An aspartate on one of the target's helices marks this site, lying between a patch of aromatic side chains and an acidic loop. The target is a colicin D immunity protein domain-containing protein from Pseudomonadota, and the binder is a helical minibinder of 93 residues. All structures and effects on binding are computed by prediction, and none is measured.

Target sequence: MSAIDKYILLITQFVAGDVTEVQFETSYLRMFKSESMVLSEETYDVLNELFICVDAYCSDPHLRDEEDLDDLELLESAKEALKKLV

Starting binder sequence: SIEALAARLSKAINRRESFLEDLLEELESDEDEDEEVEELIEEVEELLDKLRGVKRKFRATGEQDIKKLAVEAKKIKKAAREVFAAVVKRRRQ

A model of the two together, with the target as the first chain:
């Protein structure tokens, strides 16, 4: 499975509701941290934009501030990324 | 509850620490020991020290103190994002 296929699969699972926000956060950060960088610049830019959103995601409303993303904002960011990747 | 809040913050802190430790390992194994690598190593080491300081303050902390520690950890997370971007730029060279 190619690197981009792994990202598309994970993002699709999240958008479809098959994984939780926290599961998506954990998996995405782990995958992007170890990215081998063989991706095109365009694909990398999309994945990096999503990484910034995932990194800013805060699941706990008591810890979240205006700069953080909530559950809905994370979902919308993932949908936007998926649109650009497929 | 305060226990749930503390547990979630602890997990977030541990994830960020592991993230920074992996970056440091990558930078220390970089064959090009140029000024940029040395500066990035120093930045990661400083961020790790700050994050570990937050971890040490974590115990026996009330809700307001936990929120203060969360703010401090978030600043470290944002700074780590910038260092990660620099590391990725080196990977793509």
């Amino acid at each position: 499975m190619s690197a981009i296929d792994k990202y598309i699969l994970l993002i699709t699972q999240f958008v479809a509701g098959d994984v939780t926000e926290v599961q998506f956060e954990t998996s995405y950060l782990r995958m992007f941290k170890s990215e081998s960088m063989v991706l095109s610049e365009e694909t990398y830019d999309v994945l990096n934009e999503l990484f910034i959103c995932v990194d800013a995601y805060c699941s706990d409303p008591h810890l979240r501030d205006e700069e953080d993303l909530d559950d809905l904002e994370l979902l919308e960011s993932a949908k936007e990324a998926l649109k650009k990747l497929v | 509850s305060i226990e749930a809040l503390a547990a979630r913050l602890s997990k977030a802190i541990n994830r960020r620490e592991s993230f920074l430790e992996d970056l440091l390992e990558e930078l220390e194994s970089d064959e090009d020991e140029d000024e940029e690598v040395e500066e990035l190593i120093e930045e990661v080491e400083e961020l790790l020290d700050k994050l570990r300081g937050v971890k040490r303050k974590f115990r026996a902390t009330g809700e307001q103190d936990i929120k203060k520690l969360a703010v401090e950890a978030k600043k470290i997370k944002k700074a780590a994002r910038e260092v990660f971007a620099a590391v990725v730029k080196r990977r793509r060279q």

The aspartate is target D55, the patch comprises F32, Y44 and F51, and the loop carries D60, L63, D65, E67 and D68. The binder faces them with helices 1 and 3. All mutations are in the binder, and each variant is built on the best design so far.

## Variant 1: F19Y

F19Y adds a hydroxyl to a helix 1 ring that rests against target K33. With this mutation, binding is likely to be poorer. The model cannot place the variant reliably, so no new contacts can explain the result.

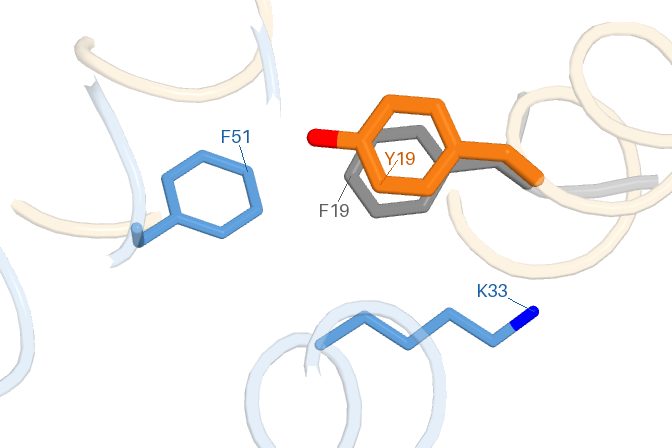
F19Y beside target K33 and F51, with the old side chain gray, the new one orange and target residues blue. Only one of the repeated predictions is pictured each time, with dashes for its possible hydrogen bonds; only those that persist from model to model count as bonds in the text.

## Variant 2: K78R

K78R replaces a helix 3 lysine that forms a salt bridge with target E67. Judged against the best design so far, it confers about the same predicted binding. The arginine keeps the bridge and also packs against E67, so either positive side chain appears to serve. The lysine stays.

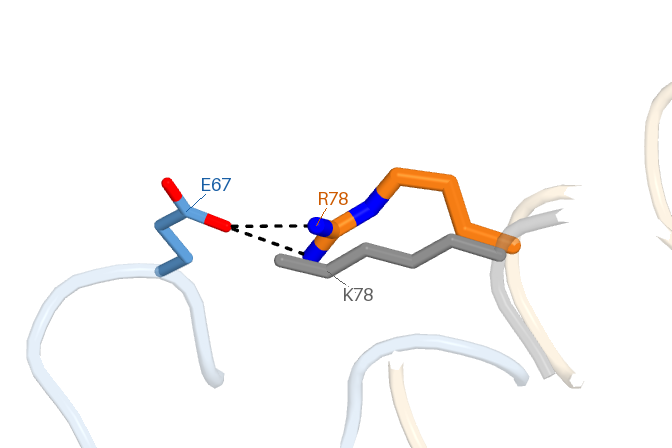
K78R with target E67.

## Variant 3: K77I and R81Q

K77I and R81Q remove positive charges from helix 3. K77 lies against target D55 and hydrogen-bonds to its backbone, while R81 forms a salt bridge with D55 and packs on it and on I52. The variant is predicted to be a worse binder, and its placement is uncertain. Lost charge around D55 is a plausible cause, but the two mutations cannot be separated.

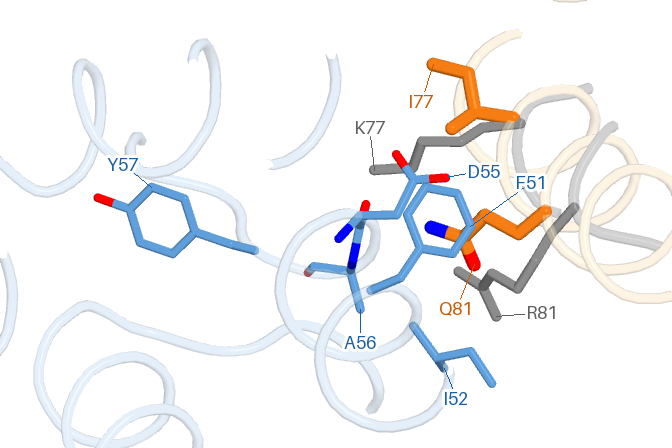
K77I and R81Q with target F51, I52, D55, A56 and Y57.

## Variant 4: R92H

R92H shortens an arginine at the end of helix 3 that lies against target M37 and Y44. The predicted effect is unfavorable, and no dependable complex emerges. Histidine may lack the reach or charge that arginine supplies.

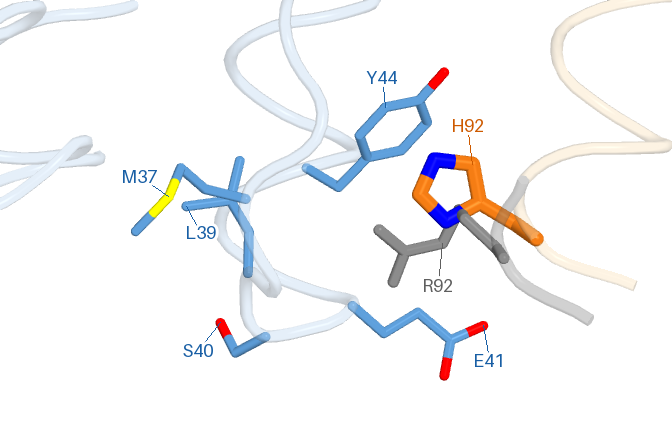
R92H with target M37, L39, S40, E41 and Y44.

## Variant 5: D22Y

D22Y replaces a helix 1 aspartate that packs and pairs its charge with target K33. This mutation loosens the modelled grip and leaves the binder's position in doubt. A neutral ring cannot form the salt bridge, which may account for the loss.

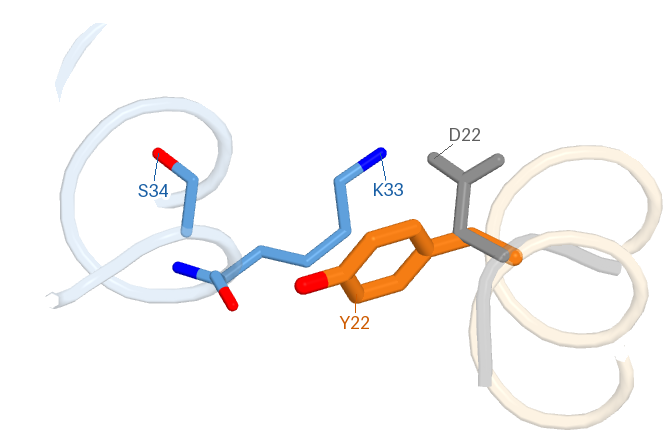
D22Y with target K33 and S34, the variant laid onto the earlier design's pose.

## Variant 6: R16F

R16F puts an aromatic ring where helix 1 forms a salt bridge with target D55. Here the mutation lowers predicted binding, and no reliable arrangement is found. Phenylalanine offers a carboxylate neither charge nor hydrogen bonds, so it is probably a poor partner for D55.

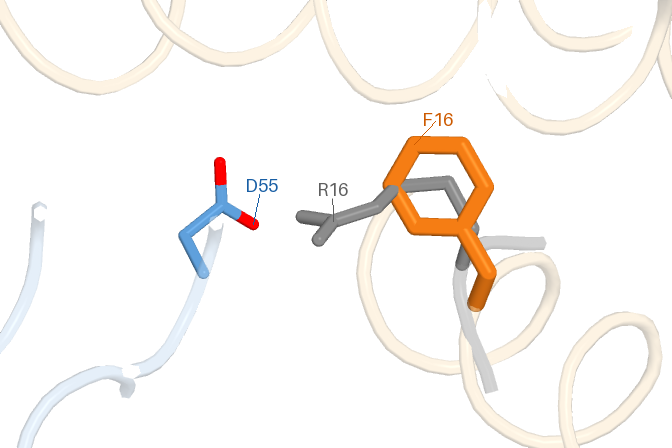
R16F with target D55.

## Variant 7: R92Q

R92Q substitutes a neutral amide for the arginine resting on target M37 and Y44. If it is made, binding is likely to be weaker. The complex is too uncertain to interpret, although glutamine, like histidine, is shorter and gives up the firm positive charge.

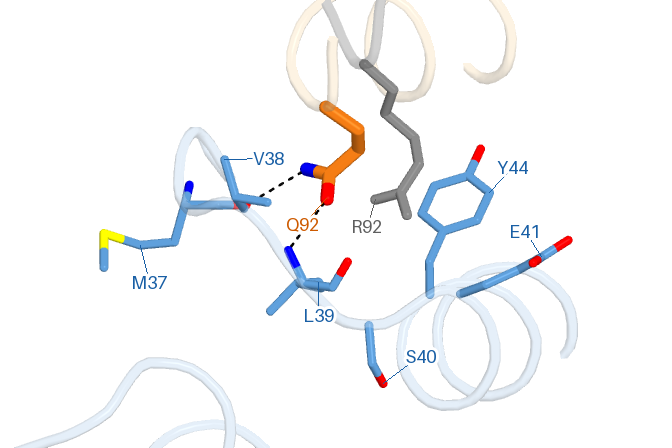
R92Q with target M37, V38, L39, S40, E41 and Y44.

## Variant 8: L5A and F84L

L5A trims a helix 1 contact with target L63, and F84L removes the helix 3 ring nestled against target F32, K33 and F51. Relative to the best design so far, the pair confers diminished predicted binding, with no trustworthy placement. Both reduce nonpolar surface, and either could be responsible.

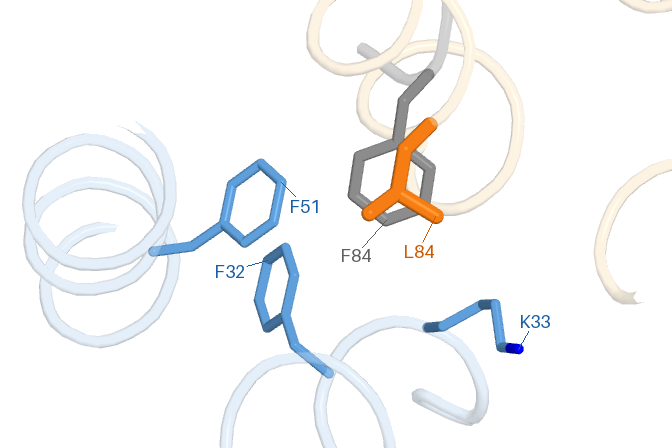
F84L with target F32, K33 and F51.

## Variant 9: V88W

V88W greatly enlarges a helix 3 residue that packs against target Y44. The variant is expected to be a worse binder, and the model does not settle on a complex. The indole may be too bulky for the space beside Y44.

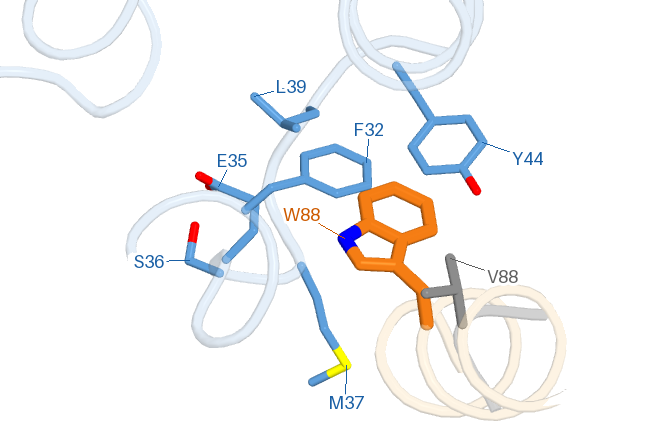
V88W with target F32, E35, S36, M37, L39 and Y44.

## Variant 10: L5T

L5T places a smaller, polar side chain where leucine touches target L63. The predicted effect is favorable. Threonine keeps the L63 contact and adds a hydrogen bond to target D60, while binder R81 gains packing on target F51. A methyl and a hydroxyl together seem to suit this mixed stretch of loop. L5T is carried forward.

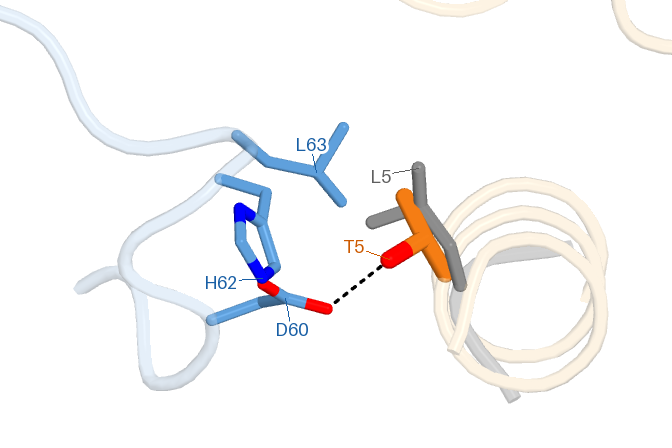
L5T with target D60, H62 and L63.

## Variant 11: R15G and F84M

R15G removes a helix 1 salt bridge to target E25, and F84M replaces the ring against target F32, K33 and F51. Grafting both onto the best design so far loosens its predicted grip. Methionine keeps the same partners, whereas glycine makes no lasting contact. The missing bridge, glycine's weak helix preference or the loss of the ring could each contribute.

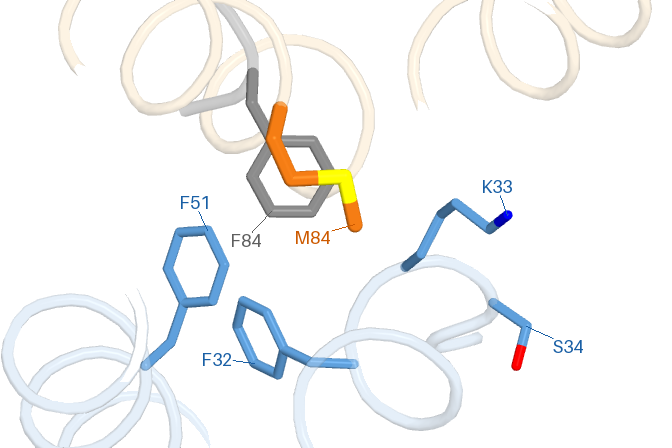
F84M with target F32, K33, S34 and F51.

## Variant 12: K77P

K77P puts proline within helix 3, where lysine packs on target D55 and hydrogen-bonds to its backbone. Here predicted binding falls sharply, and the binder has no reliable position. Proline cannot make the lysine's hydrogen bond and probably also distorts the helix.

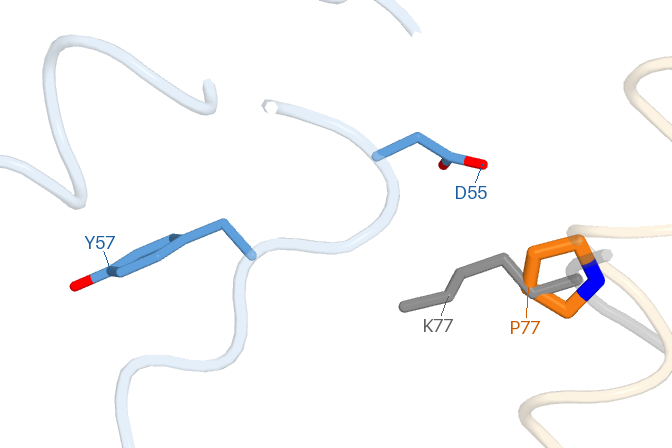
K77P with target D55 and Y57.

## Variant 13: R81E

R81E reverses the charge of a residue that packs on target F51 and I52 and forms a salt bridge with D55. With this mutation, binding is likely to be far poorer. No credible complex results, but repulsion between the glutamate and D55 is a reasonable inference.

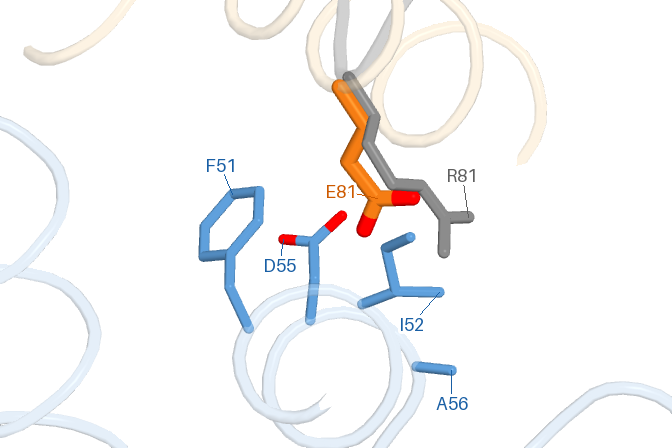
R81E with target F51, I52, D55 and A56, the variant laid onto the earlier design's pose.

## Variant 14: K78E and R92A

K78E reverses the charge paired with target E67. R92A truncates the arginine that lies on target M37 and Y44 and now also hydrogen-bonds to the L39 backbone. Together they confer greatly diminished predicted binding, and the placement is unresolved. Repulsion at the acidic loop and lost contacts at the helix end may both contribute.

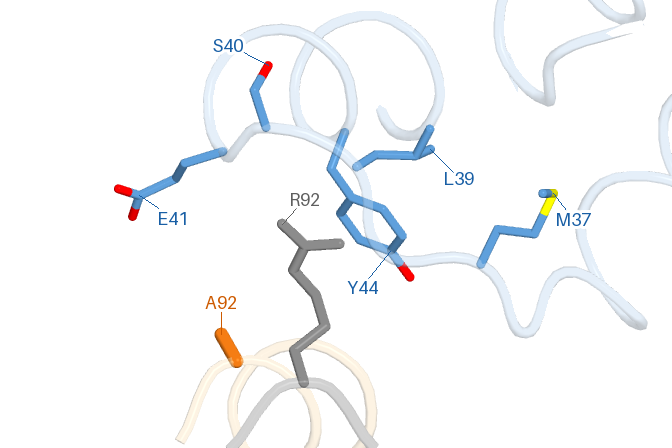
R92A with target M37, L39, S40, E41 and Y44.

## Variant 15: A85V

A85V enlarges a helix 3 alanine that has no consistent contact with the target. The variant is predicted to be a far better binder. Valine only grazes target Y44, N48 and F51. Elsewhere, binder L9 gains packing on target L63 and binder R92 a salt bridge with target E41, while the bridges from binder R15 and K78 disappear.

Valine may fill a small gap and reseat the binder, though its light contacts hardly explain so large a gain. A85V is carried forward.

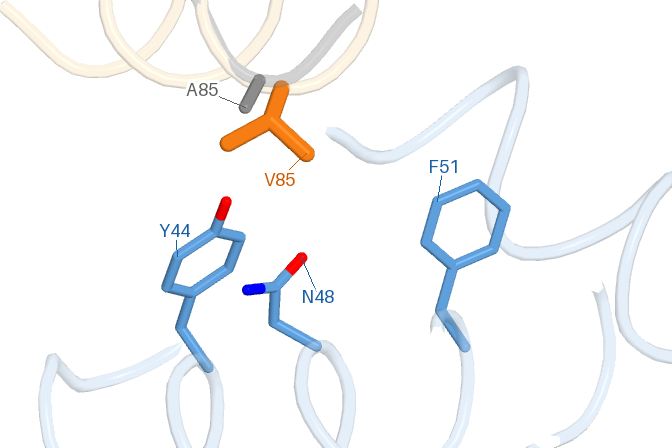
A85V with target Y44, N48 and F51.

## Variant 16: F19Y

F19Y is now made in the design carrying L5T and A85V, where the phenylalanine still rests on target K33. The predicted effect is strongly unfavorable. Tyrosine keeps that contact, and binder K78 regains its bridge to target E67, so the contacts do not explain the loss. The hydroxyl is disfavored in both backgrounds, perhaps because it is costly to bury.

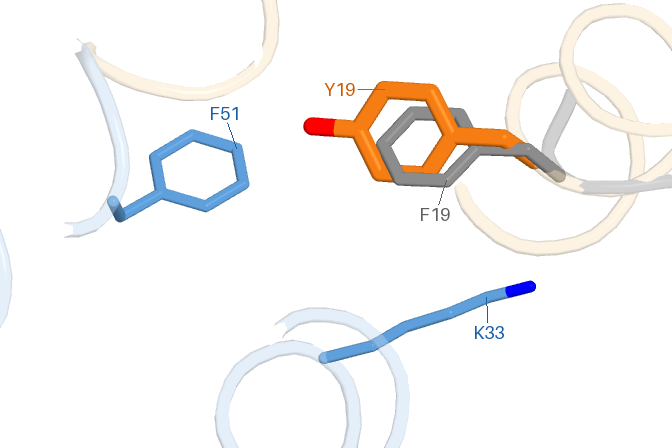
F19Y with target K33 and F51.

## Variant 17: R92Q

R92Q now replaces an arginine that packs on target M37 and Y44, hydrogen-bonds to the L39 backbone and forms a salt bridge with E41. The mutation loosens the modelled grip. Glutamine retains Y44 and bonds to the M37 and L39 backbones, and binder V85 gains packing on target F51, but the salt bridge and M37 packing are gone. Arginine's length and charge together probably matter, since substitution was also unfavorable before that bridge appeared.

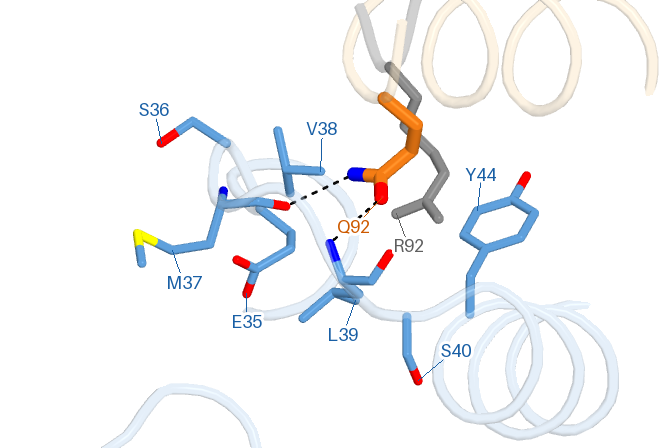
R92Q with target E35, S36, M37, V38, L39, S40 and Y44.

## Variant 18: V88S

V88S exchanges the valine against target Y44 for a small polar residue. Here the mutation raises predicted binding. Serine hydrogen-bonds to Y44, binder V85 packs on target F51 and binder K89 on Y44, although binder R92 loses its bridge to target E41. Taken with the tryptophan result, this suggests that a small side chain lets the helix settle closer. V88S is carried forward.

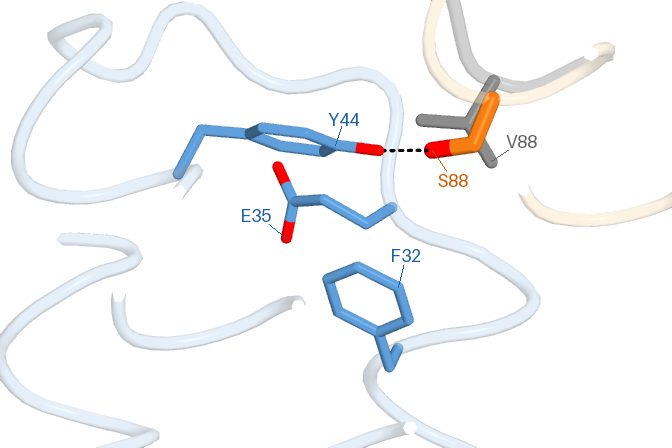
V88S with target F32, E35 and Y44.

## Variant 19: A70N and K78R

A70N and K78R alter helix 3 residues that only brush target L63 and E67, respectively. If both are made, binding is likely to be better. N70 packs on L63 and hydrogen-bonds to its backbone. R78 lies against E67 and forms salt bridges with target D65, E67 and D68. Binder K74 loses its bridge to D65, and binder R81 trades packing on target F51 for A56.

Fuller engagement of the acidic loop probably explains the gain. K78R alone made little difference in an earlier background, but neither mutation is isolated here. Both are kept.

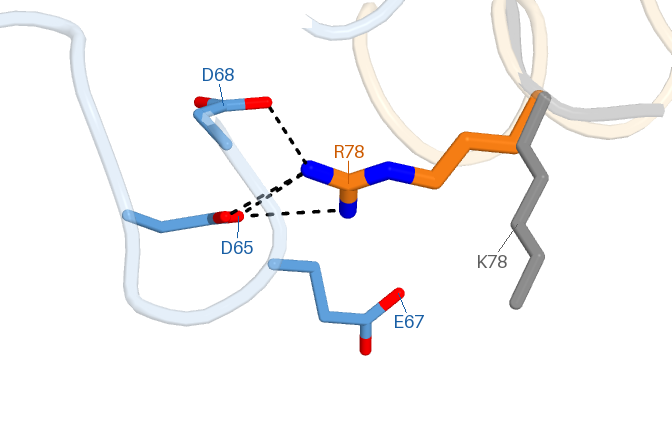
K78R with target D65, E67 and D68.

## What this target wants from a binder

The best design overall carries L5T, A70N, K78R, A85V and V88S. It is predicted to bind far better than the starting design, and its interface is modelled with confidence.

Final binder sequence: SIEATAARLSKAINRRESFLEDLLEELESDEDEDEEVEELIEEVEELLDKLRGVKRKFRATGEQDIKKLNVEAKKIKRAAREVFVAVSKRRRQ

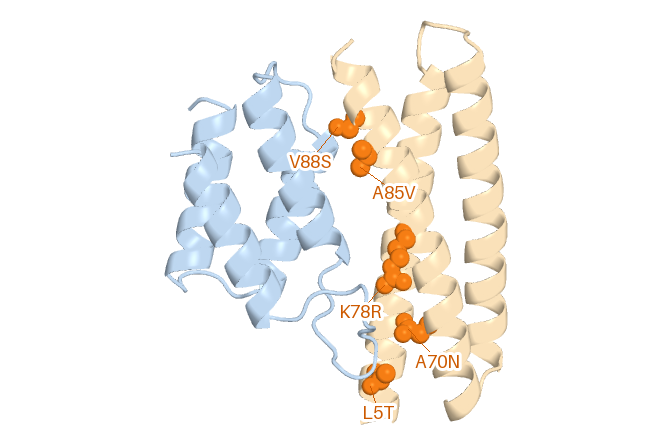
The final complex, with the target pale blue, the binder pale orange and side chains that differ from the start as orange spheres.

The predictions favor long, positive side chains around target D55, supplied by binder R16, K77 and R81. At the acidic loop, they favor a positive residue at binder position 78, alongside R8 and K74. They also favor small polar residues that can hydrogen-bond to the loop while packing on target L63, as binder T5 and N70 do, though N70 was tested only in combination.

At the aromatic patch, the preference is for modest size: valine at binder position 85 against target F51, and serine at 88 bonding to target Y44. Binder F84 lies against target F32, K33 and F51, and keeping it is prudent, although it was never changed alone. Phenylalanine is preferred to tyrosine at binder position 19, and arginine to every alternative tried at 92.

The predictions disfavor negative charge facing target D55, proline at binder position 77, aromatic replacements for the charged residues at 16 and 22, and a bulky ring at 88.